# Substitutions in a Nanobody Modelled Against a YqcC-Like Protein

The starting design was a 121-residue nanobody (VHH), modelled with all three of its complementarity-determining regions (CDRs) against a YqcC-like domain-containing protein from *Paraglaciecola*. All structures and outcomes described here came from computational prediction and may not reflect real binding.

Target sequence: MIMTRSHKEVEILILKLEQSLREAMLWSSFAPSVEALQSKLPFALDTMLFEQWLQFVFIPKMTEIVNTQGILPQNMHLLPMAEQCFGAADNQSAHMQVIKQIDLIFAIS

Starting nanobody: QVQLVESGGGLVQAGGSLRLSCAASGFTFRIYTVHWYRQAPGKEREWVAAINIDTGETHYADSVKGRFTISRDNAKNTVYLQMNSLKPEDTAVYYCNVRAVDDRGIFASYWGQGTQVTVSA

Co-folded model of the target and the binder:
Amino acid sequence: MIMTRSHKEVEILILKLEQSLREAMLWSSFAPSVEALQSKLPFALDTMLFEQWLQFVFIPKMTEIVNTQGILPQNMHLLPMAEQCFGAADNQSAHMQVIKQIDLIFAIS
Amino acid sequence: QVQLVESGGGLVQAGGSLRLSCAASGFTFRIYTVHWYRQAPGKEREWVAAINIDTGETHYADSVKGRFTISRDNAKNTVYLQMNSLKPEDTAVYYCNVRAVDDRGIFASYWGQGTQVTVSA
């Protein structure tokens, strides 16, 4: 059975994502500039690292959708970018495991 | 031009120790974290440890906790990885990775060339 995503499940996963990024020292105390956040490239690759995109673009957007009960996106594939940027995960890499769970919950049946 | 120079690799017997260095020069950007990664032949790159340059906070992969210690010397713009109780499975090329932010708020990371660590049985 394909797991069905819900706003509650998304809320739980984005909290776990933040925690796992902090534990891997990938959570930044510095925000990207307004100019950096206006990047037109996928994942803002020209102005920030993937972890800044997760922290400052992805998590805030998902949090807003959860808080407003808005429409959740379809067909999210974060894991390939995470593997490129963080290296291949083993079972001990918490942030990679959470990213796998995010991709699974957003898979379309 | 930004340069990262890793050093301190070599051949050591199991149970031995090595200290790796990552010296940064030519940065006009603010370095905020330094990470160590390693890659064994035929394997994917694996995260090892990280340090926050401002606070000194450190984090380690489970496979190296208690054996490896990351530290900094901000005056020399250098980060160290003290590796104790080395095991053959620690054999890899070790890379430092510097994460920095410029005055426009643009983030980037920079990789060193790597230094080989070989641990014989």

Residues are numbered sequentially along each chain, without an antibody numbering scheme. Target residues are labelled as such, and all others belong to the nanobody.

CDR3 lay across two target loops. Phe107 nestled among target Phe30, Ala31, Pro32, Met48 and Gln52, while the CDR3 backbone hydrogen-bonded to target Ser33 and Thr47. Arg99 formed a salt bridge with target Glu51. Nearby, His35 of CDR1 and Ala50, Glu57 and His59 of CDR2 surrounded target Met25. This design was the first running best.

## Trial 1. Asn52→Thr/Arg99→Leu

Asn52 in CDR2 grazed target Met25, while Arg99 in CDR3 lay against target Leu49 and paired with target Glu51. Given Asn52→Thr/Arg99→Leu, the variant was expected to fall far short of the running best in binding.

No reliable complex emerged. Leucine keeps some of arginine's hydrocarbon character but cannot form a salt bridge, a plausible cause, although Thr52 may have contributed.

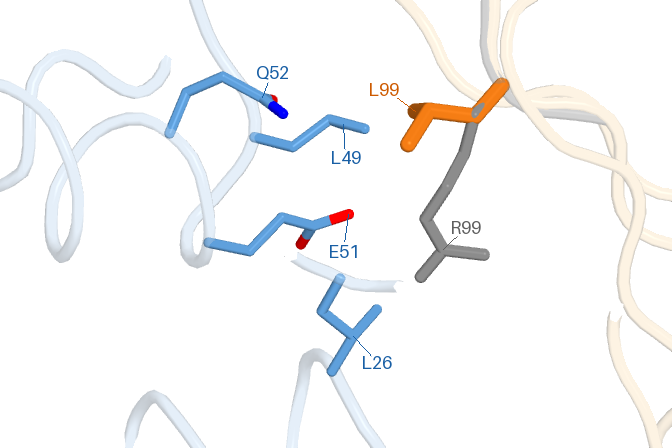
Arg99→Leu overlaid on the earlier pose near target Leu26, Leu49, Glu51 and Gln52, with the old side chain gray, the new one orange and target residues blue. The close-ups each come from a single predicted structure, whose polar contacts are dashed; the text follows the consensus of the predictions, so the two can differ.

## Trial 2. Arg99→Leu/Phe107→Gly

This pair replaced the partner of target Glu51 and the CDR3 ring seated between target Phe30 and Met48. Arg99→Leu/Phe107→Gly presumably made the binder far inferior to the running best.

The model could not place the variant with confidence. Glycine would leave the ring's space empty, but with the salt bridge also removed, the two effects could not be separated.

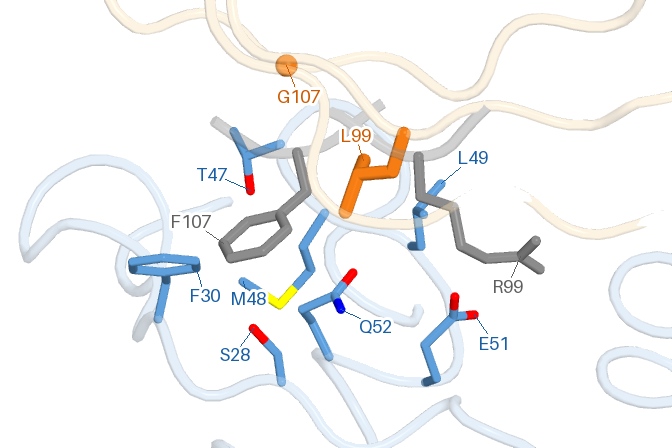
Arg99→Leu/Phe107→Gly overlaid on the earlier pose near target Phe30, Met48, Leu49 and Glu51.

## Trial 3. Arg30→Tyr/Ala108→Val

Arg30 in CDR1 rested on target Phe30, and Ala108 in CDR3 only brushed target Leu49. Against the running best, Arg30→Tyr/Ala108→Val likely lost on binding.

Both new residues kept much the same contacts. Others were gained, including framework Glu46 with target Asp90 and Trp47 with target Ala24. The first brought like charges together, but the contacts offered no clear explanation for the loss.

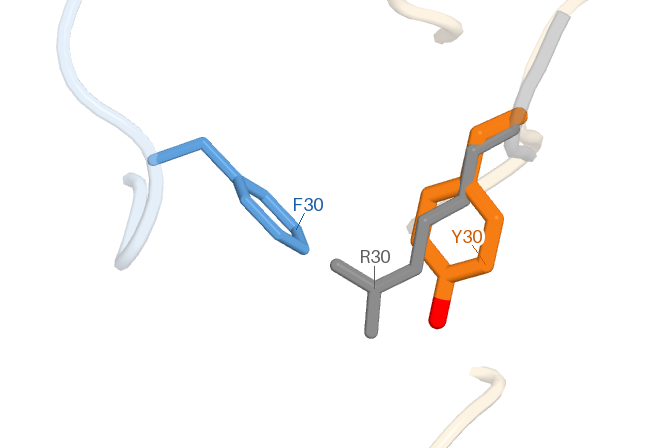
Arg30→Tyr beside target Phe30.

## Trial 4. Tyr32→Ile/Ser109→Pro

Tyr32 in CDR1 hydrogen-bonded to target Gln52, and Ser109 in CDR3 lay against target Leu49. The predicted effect of Tyr32→Ile/Ser109→Pro on binding was a large reduction.

The variant had no dependable pose. Proline restricts the backbone and may have distorted CDR3, while the branched isoleucine may have fitted poorly in CDR1.

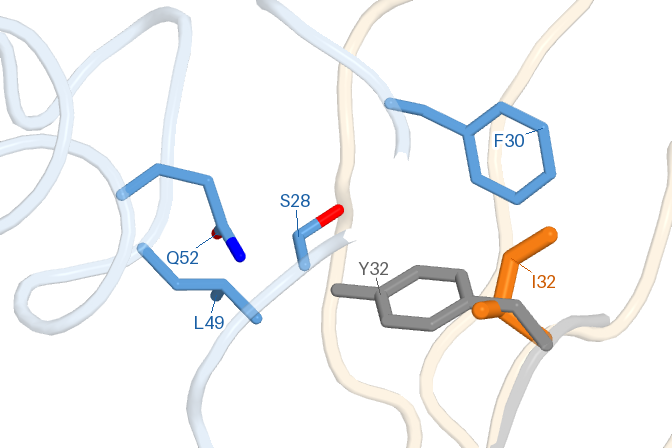
Tyr32→Ile overlaid on the earlier pose near target Phe30, Leu49 and Gln52.

## Trial 5. Ile106→Tyr

Ile106 in CDR3 touched only target Thr47. With Ile106→Tyr applied, binding was presumably enhanced, and the variant became the running best.

Tyr106 kept that contact, reached target Glu35 and Ala36 in a neighbouring helix, and hydrogen-bonded to the glutamate. The gain belonged to this substitution alone. Tyrosine probably suited the site because its long, flat side chain covered more surface and ended in a hydroxyl able to meet an acidic group.

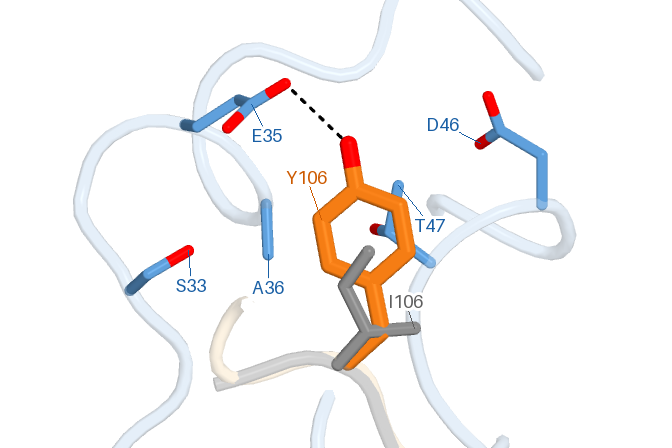
Ile106→Tyr among target Glu35, Ala36 and Thr47.

## Trial 6. Arg30→Ile/Phe107→Glu

In the running best, now carrying Tyr106, Arg30 only skimmed target Phe30, whereas Phe107 touched it along with target Ala31, Pro32, Met48, Leu49 and Gln52. For Arg30→Ile/Phe107→Glu, the computation gave much weaker binding.

No convincing arrangement was found. Placing a carboxylate in a largely nonpolar pocket is costly, making Glu107 the likelier cause, though it was not tested alone.

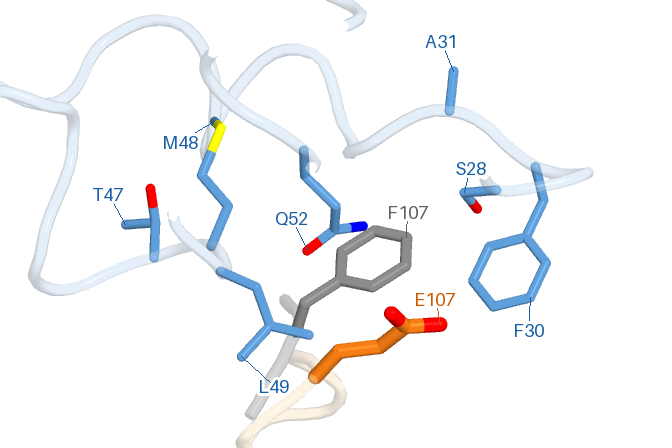
Arg30→Ile/Phe107→Glu, shown at position 107 with target Phe30, Ala31, Met48 and Gln52.

## Trial 7. Tyr32→Asn/Ala50→Asp

Tyr32 contacted target Phe30 and Gln52, and Ala50 in CDR2 sat against target Met25. Given Tyr32→Asn/Ala50→Asp, the variant was expected to bind far less well than the running best.

Its position on the target was unresolved. Both substitutions put more polar groups beside hydrophobic target residues, and a charge next to the methionine may have been especially unfavorable.

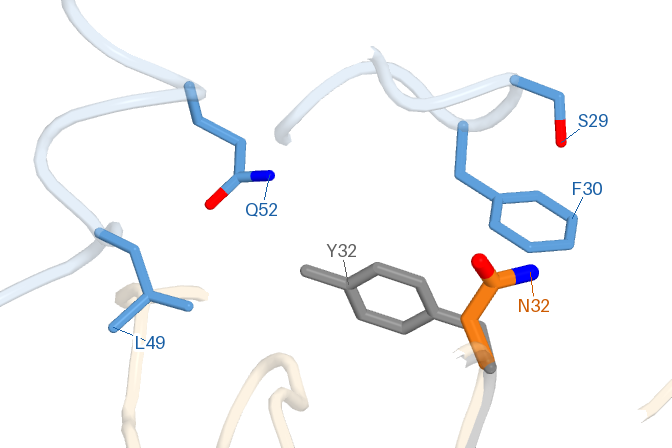
Tyr32→Asn overlaid on the earlier pose near target Phe30, Leu49 and Gln52.

## Trial 8. Thr58→Arg

Thr58 in CDR2 made only marginal contact with target Met25. Thr58→Arg presumably left the binder on par with the running best, and it was not carried forward.

Arg58 was just as peripheral. Tolerance of so large a change in size and charge suggested that this side chain pointed mostly into solvent.

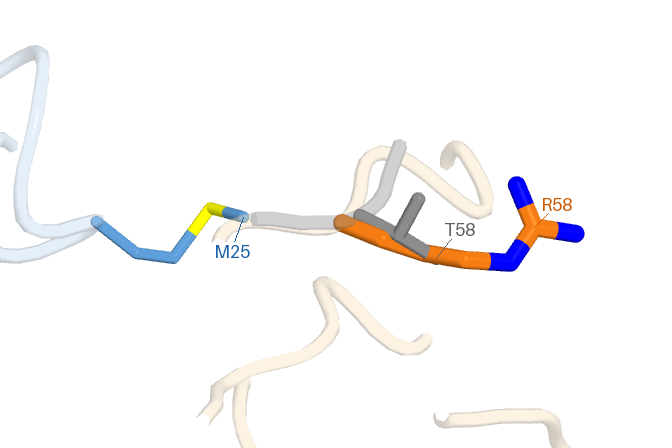
Thr58→Arg near target Met25.

## Trial 9. Phe107→Ile/Ala108→Thr

Phe107 occupied the pocket between the target loops, with Ala108 at the fringe of target Leu49. Against the running best, Phe107→Ile/Ala108→Thr likely lost heavily on binding.

The prediction settled on no trustworthy pose. Isoleucine is hydrophobic, so the pocket may have needed the size and flat shape of a ring as well. Alternatively, two adjacent β-branched residues may have strained the loop.

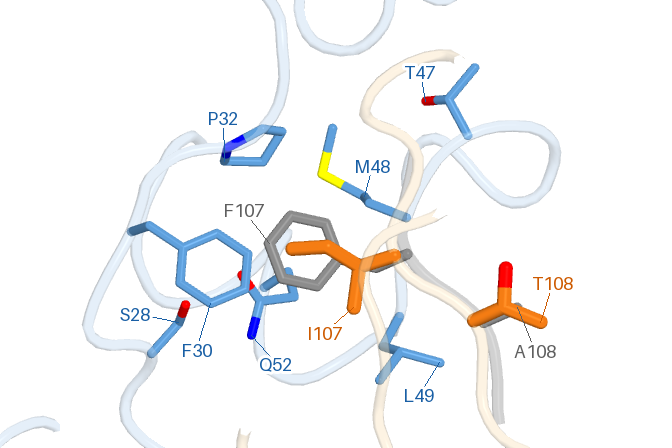
Phe107→Ile/Ala108→Thr with target Phe30, Pro32, Met48 and Leu49.

## Trial 10. Tyr32→Met/Ser109→Gly

Tyr32 lay on target Phe30 and hydrogen-bonded to target Gln52, while Ser109 met target Leu49. The predicted effect of Tyr32→Met/Ser109→Gly on binding was an improvement, and both substitutions joined Tyr106 in the running best.

Met32 stayed on the phenylalanine without the hydrogen bond, and Gly109 hardly reached the leucine. Lost contacts could not explain a gain. Flexible methionine may have fitted the ring better, or glycine may have relaxed CDR3. Either way, the bond to target Gln52 appeared dispensable.

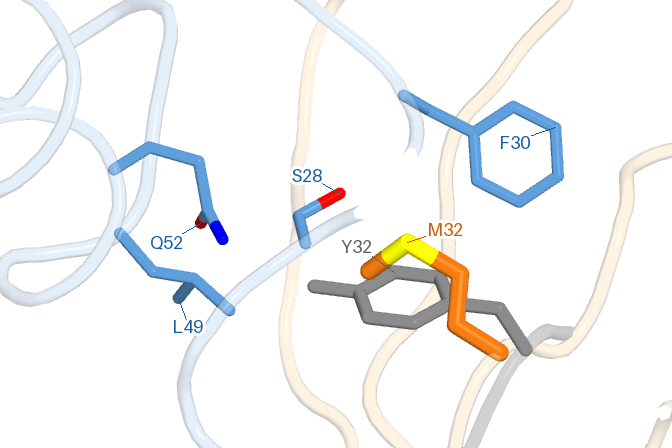
Tyr32→Met with target Phe30, Leu49 and Gln52.

## Trial 11. Gly105→Glu

Gly105 in CDR3 formed a backbone-to-backbone hydrogen bond with target Ser33. With Gly105→Glu applied, binding was presumably much reduced.

The bond disappeared, Glu105 scarcely touched the serine, and the nanobody shifted on the target. Glycine probably allowed a close approach or a backbone conformation that glutamate could not. Negative charge near target Glu35 may have added to the penalty.

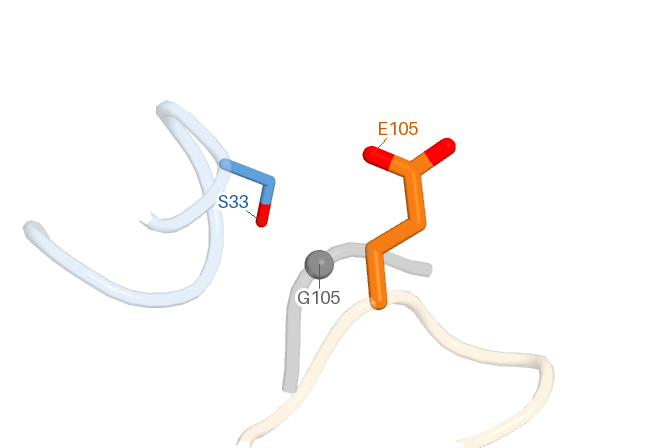
Gly105→Glu beside target Ser33.

## Trial 12. Asn52→Tyr/Gly109→Asn

Asn52 now pressed against target Met25, and Gly109 lay just within reach of target Leu49. The computed outcome of Asn52→Tyr/Gly109→Asn was much weaker binding.

No credible complex formed in the model. Tyrosine may have crowded the methionine, or asparagine may have disturbed CDR3, and the pair did not distinguish these possibilities.

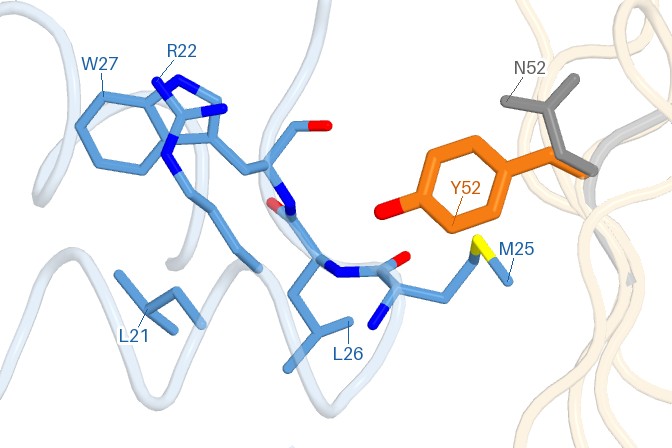
Asn52→Tyr overlaid on the earlier pose near target Arg22, Met25, Leu26 and Trp27.

## Trial 13. Tyr106→Arg/Gly109→Ser

Tyr106 spanned target Glu35, Ala36 and Thr47, while Gly109 grazed target Leu49. Given Tyr106→Arg/Gly109→Ser, the variant was expected to fall short of the running best in binding.

Ser109 regained its packing on the leucine, but Arg106 touched only the threonine. Despite its positive charge, it made no salt bridge with the glutamate. Losing the helix contacts was a plausible cause, though the return to serine may also have mattered.

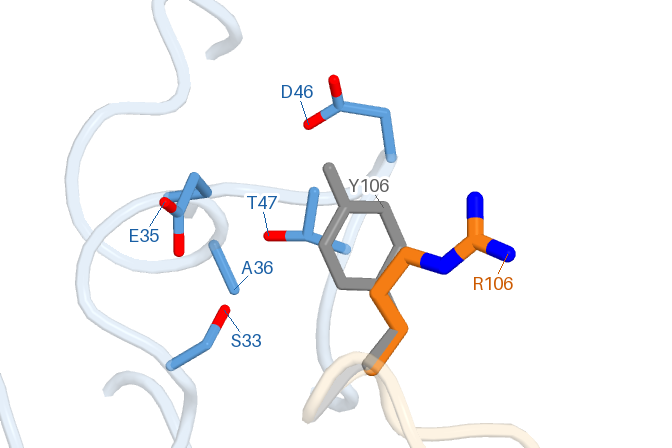
Tyr106→Arg among target Glu35, Ala36 and Thr47.

## Trial 14. Tyr106→Ile/Ala108→Ser

Tyr106 linked target Thr47 to the helix bearing target Glu35, and Ala108 brushed target Leu49. Tyr106→Ile/Ala108→Ser presumably made the binder far inferior to the running best.

Ile106 reached only the threonine, Ser108 remained marginal, and His35 lost contact with target Met25. Reversing the substitution of Trial 5 probably accounted for part of the decline.

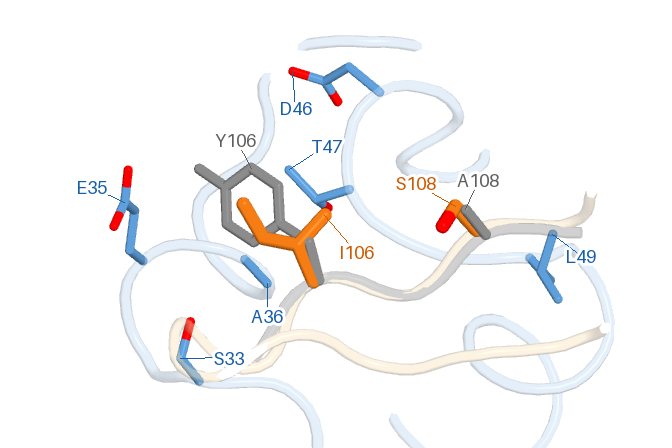
Tyr106→Ile/Ala108→Ser with target Glu35, Ala36, Thr47 and Leu49.

## Trial 15. Met32→Phe/Tyr106→Ile

Met32 rested on target Phe30, and Tyr106 contacted target Glu35, Ala36 and Thr47. Against the running best, Met32→Phe/Tyr106→Ile likely lost on binding by a wide margin.

Phe32 kept the contact with the target ring, while Ile106 again missed the helix. Pairing two aromatic residues evidently did not compensate, although the separate effect of Phe32 was unknown.

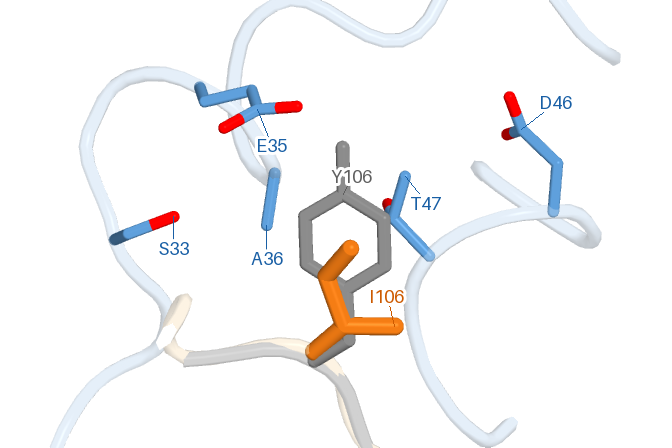
Tyr106→Ile among target Glu35, Ala36 and Thr47.

## Trial 16. Gly105→Asp/Tyr106→Lys

Gly105 bonded to the backbone of target Ser33, and Tyr106 to target Glu35. The predicted effect of Gly105→Asp/Tyr106→Lys on binding was a steep reduction.

The model yielded no secure placement. As in Trial 11, an acidic side chain probably disrupted the close backbone approach, and here the tyrosine ring was removed too.

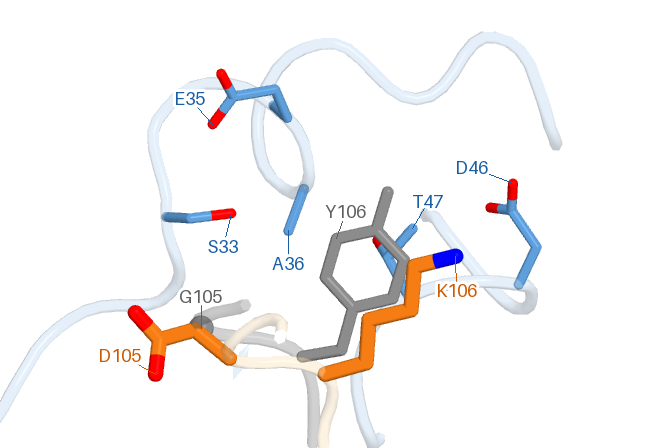
Gly105→Asp/Tyr106→Lys with target Ser33, Glu35, Ala36 and Thr47.

## Trial 17. Thr33→Leu

Thr33 in CDR1 lightly touched target Met25. With Thr33→Leu applied, binding was presumably greatly reduced.

Leu33 did pack against the methionine, but His59 lost its packing on target Glu23, and Val101 parted from target Phe30. The larger side chain may have acted as a wedge, gaining one hydrophobic contact at the expense of the surrounding fit.

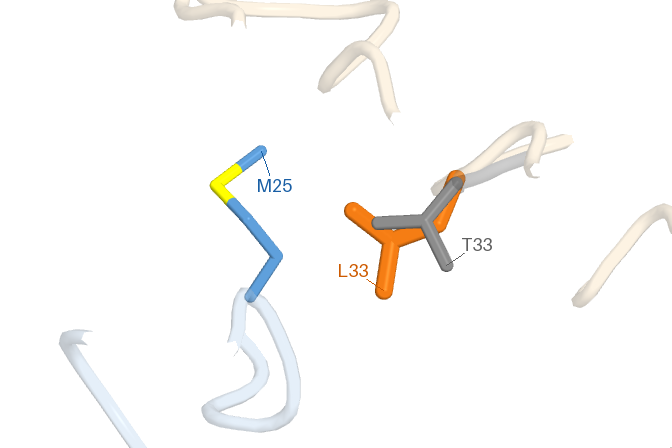
Thr33→Leu beside target Met25.

## Trial 18. Arg30→His/Thr58→Ala

Arg30 lay on target Phe30, and Thr58 was at the edge of target Met25. For Arg30→His/Thr58→Ala, the computation gave tighter binding, and the variant became the running best.

His30 stayed on the phenylalanine, and Ala58 remained peripheral. Elsewhere, Trp47 met target Ala24, and His59 gained a hydrogen bond to the backbone of target Arg22. A small adjustment in seating may have helped, but neither substitution could be credited alone.

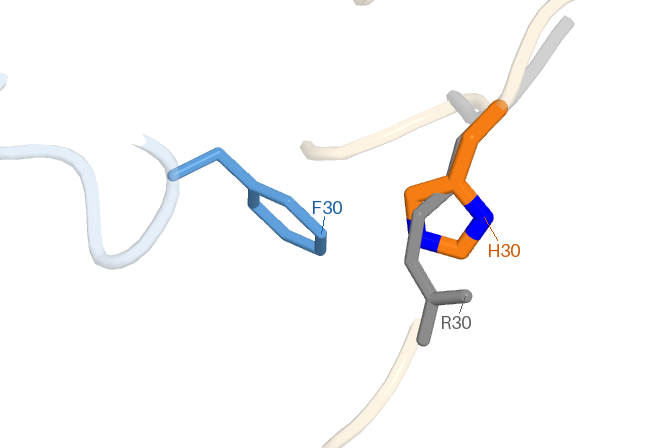
Arg30→His beside target Phe30.

## The final design and what the target favors

The best design overall carried Arg30→His/Tyr32→Met/Thr58→Ala/Ile106→Tyr/Ser109→Gly. Its interface was modelled with confidence, and it was predicted to bind far better than the starting nanobody.

Final nanobody: QVQLVESGGGLVQAGGSLRLSCAASGFTFHIMTVHWYRQAPGKEREWVAAINIDTGEAHYADSVKGRFTISRDNAKNTVYLQMNSLKPEDTAVYYCNVRAVDDRGYFAGYWGQGTQVTVSA

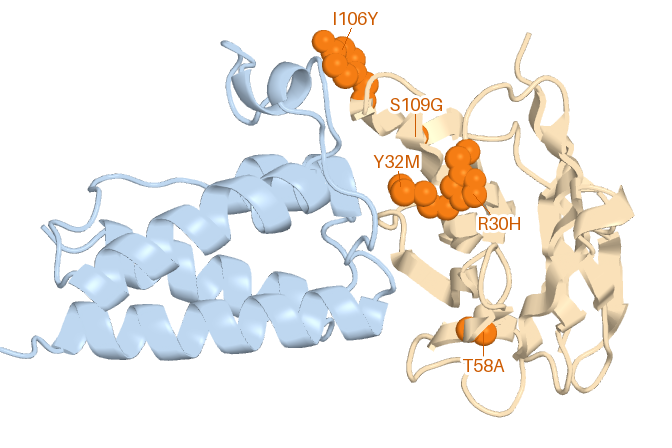
The whole final complex, with the target pale blue, the nanobody pale orange and the side chains that differ from the start as orange spheres.

The predictions favored an interface carried by CDR3. Position 105 called for glycine against the backbone of target Ser33. Position 106 favored tyrosine, long enough to span target Thr47, Glu35 and Ala36, although its hydrogen bond was absent from the final model. Phe107 filled the largely nonpolar pocket, and Arg99 paired with target Glu51. Every variant replacing either of these two fared far worse, though each also carried a second substitution.

Around target Phe30, the favored combination was His30 and Met32, with Gly109 near target Leu49. Around target Met25, the predictions favored retaining compact Thr33, Ala50 and Asn52, together with His35 and His59, while position 58 was tolerant. They argued against added bulk or negative charge beside this methionine, acidic residues at 105 or 107, and loss of the ring at 106. Framework Glu46 remained close to target Asp90, a possible repulsion that no trial tested directly.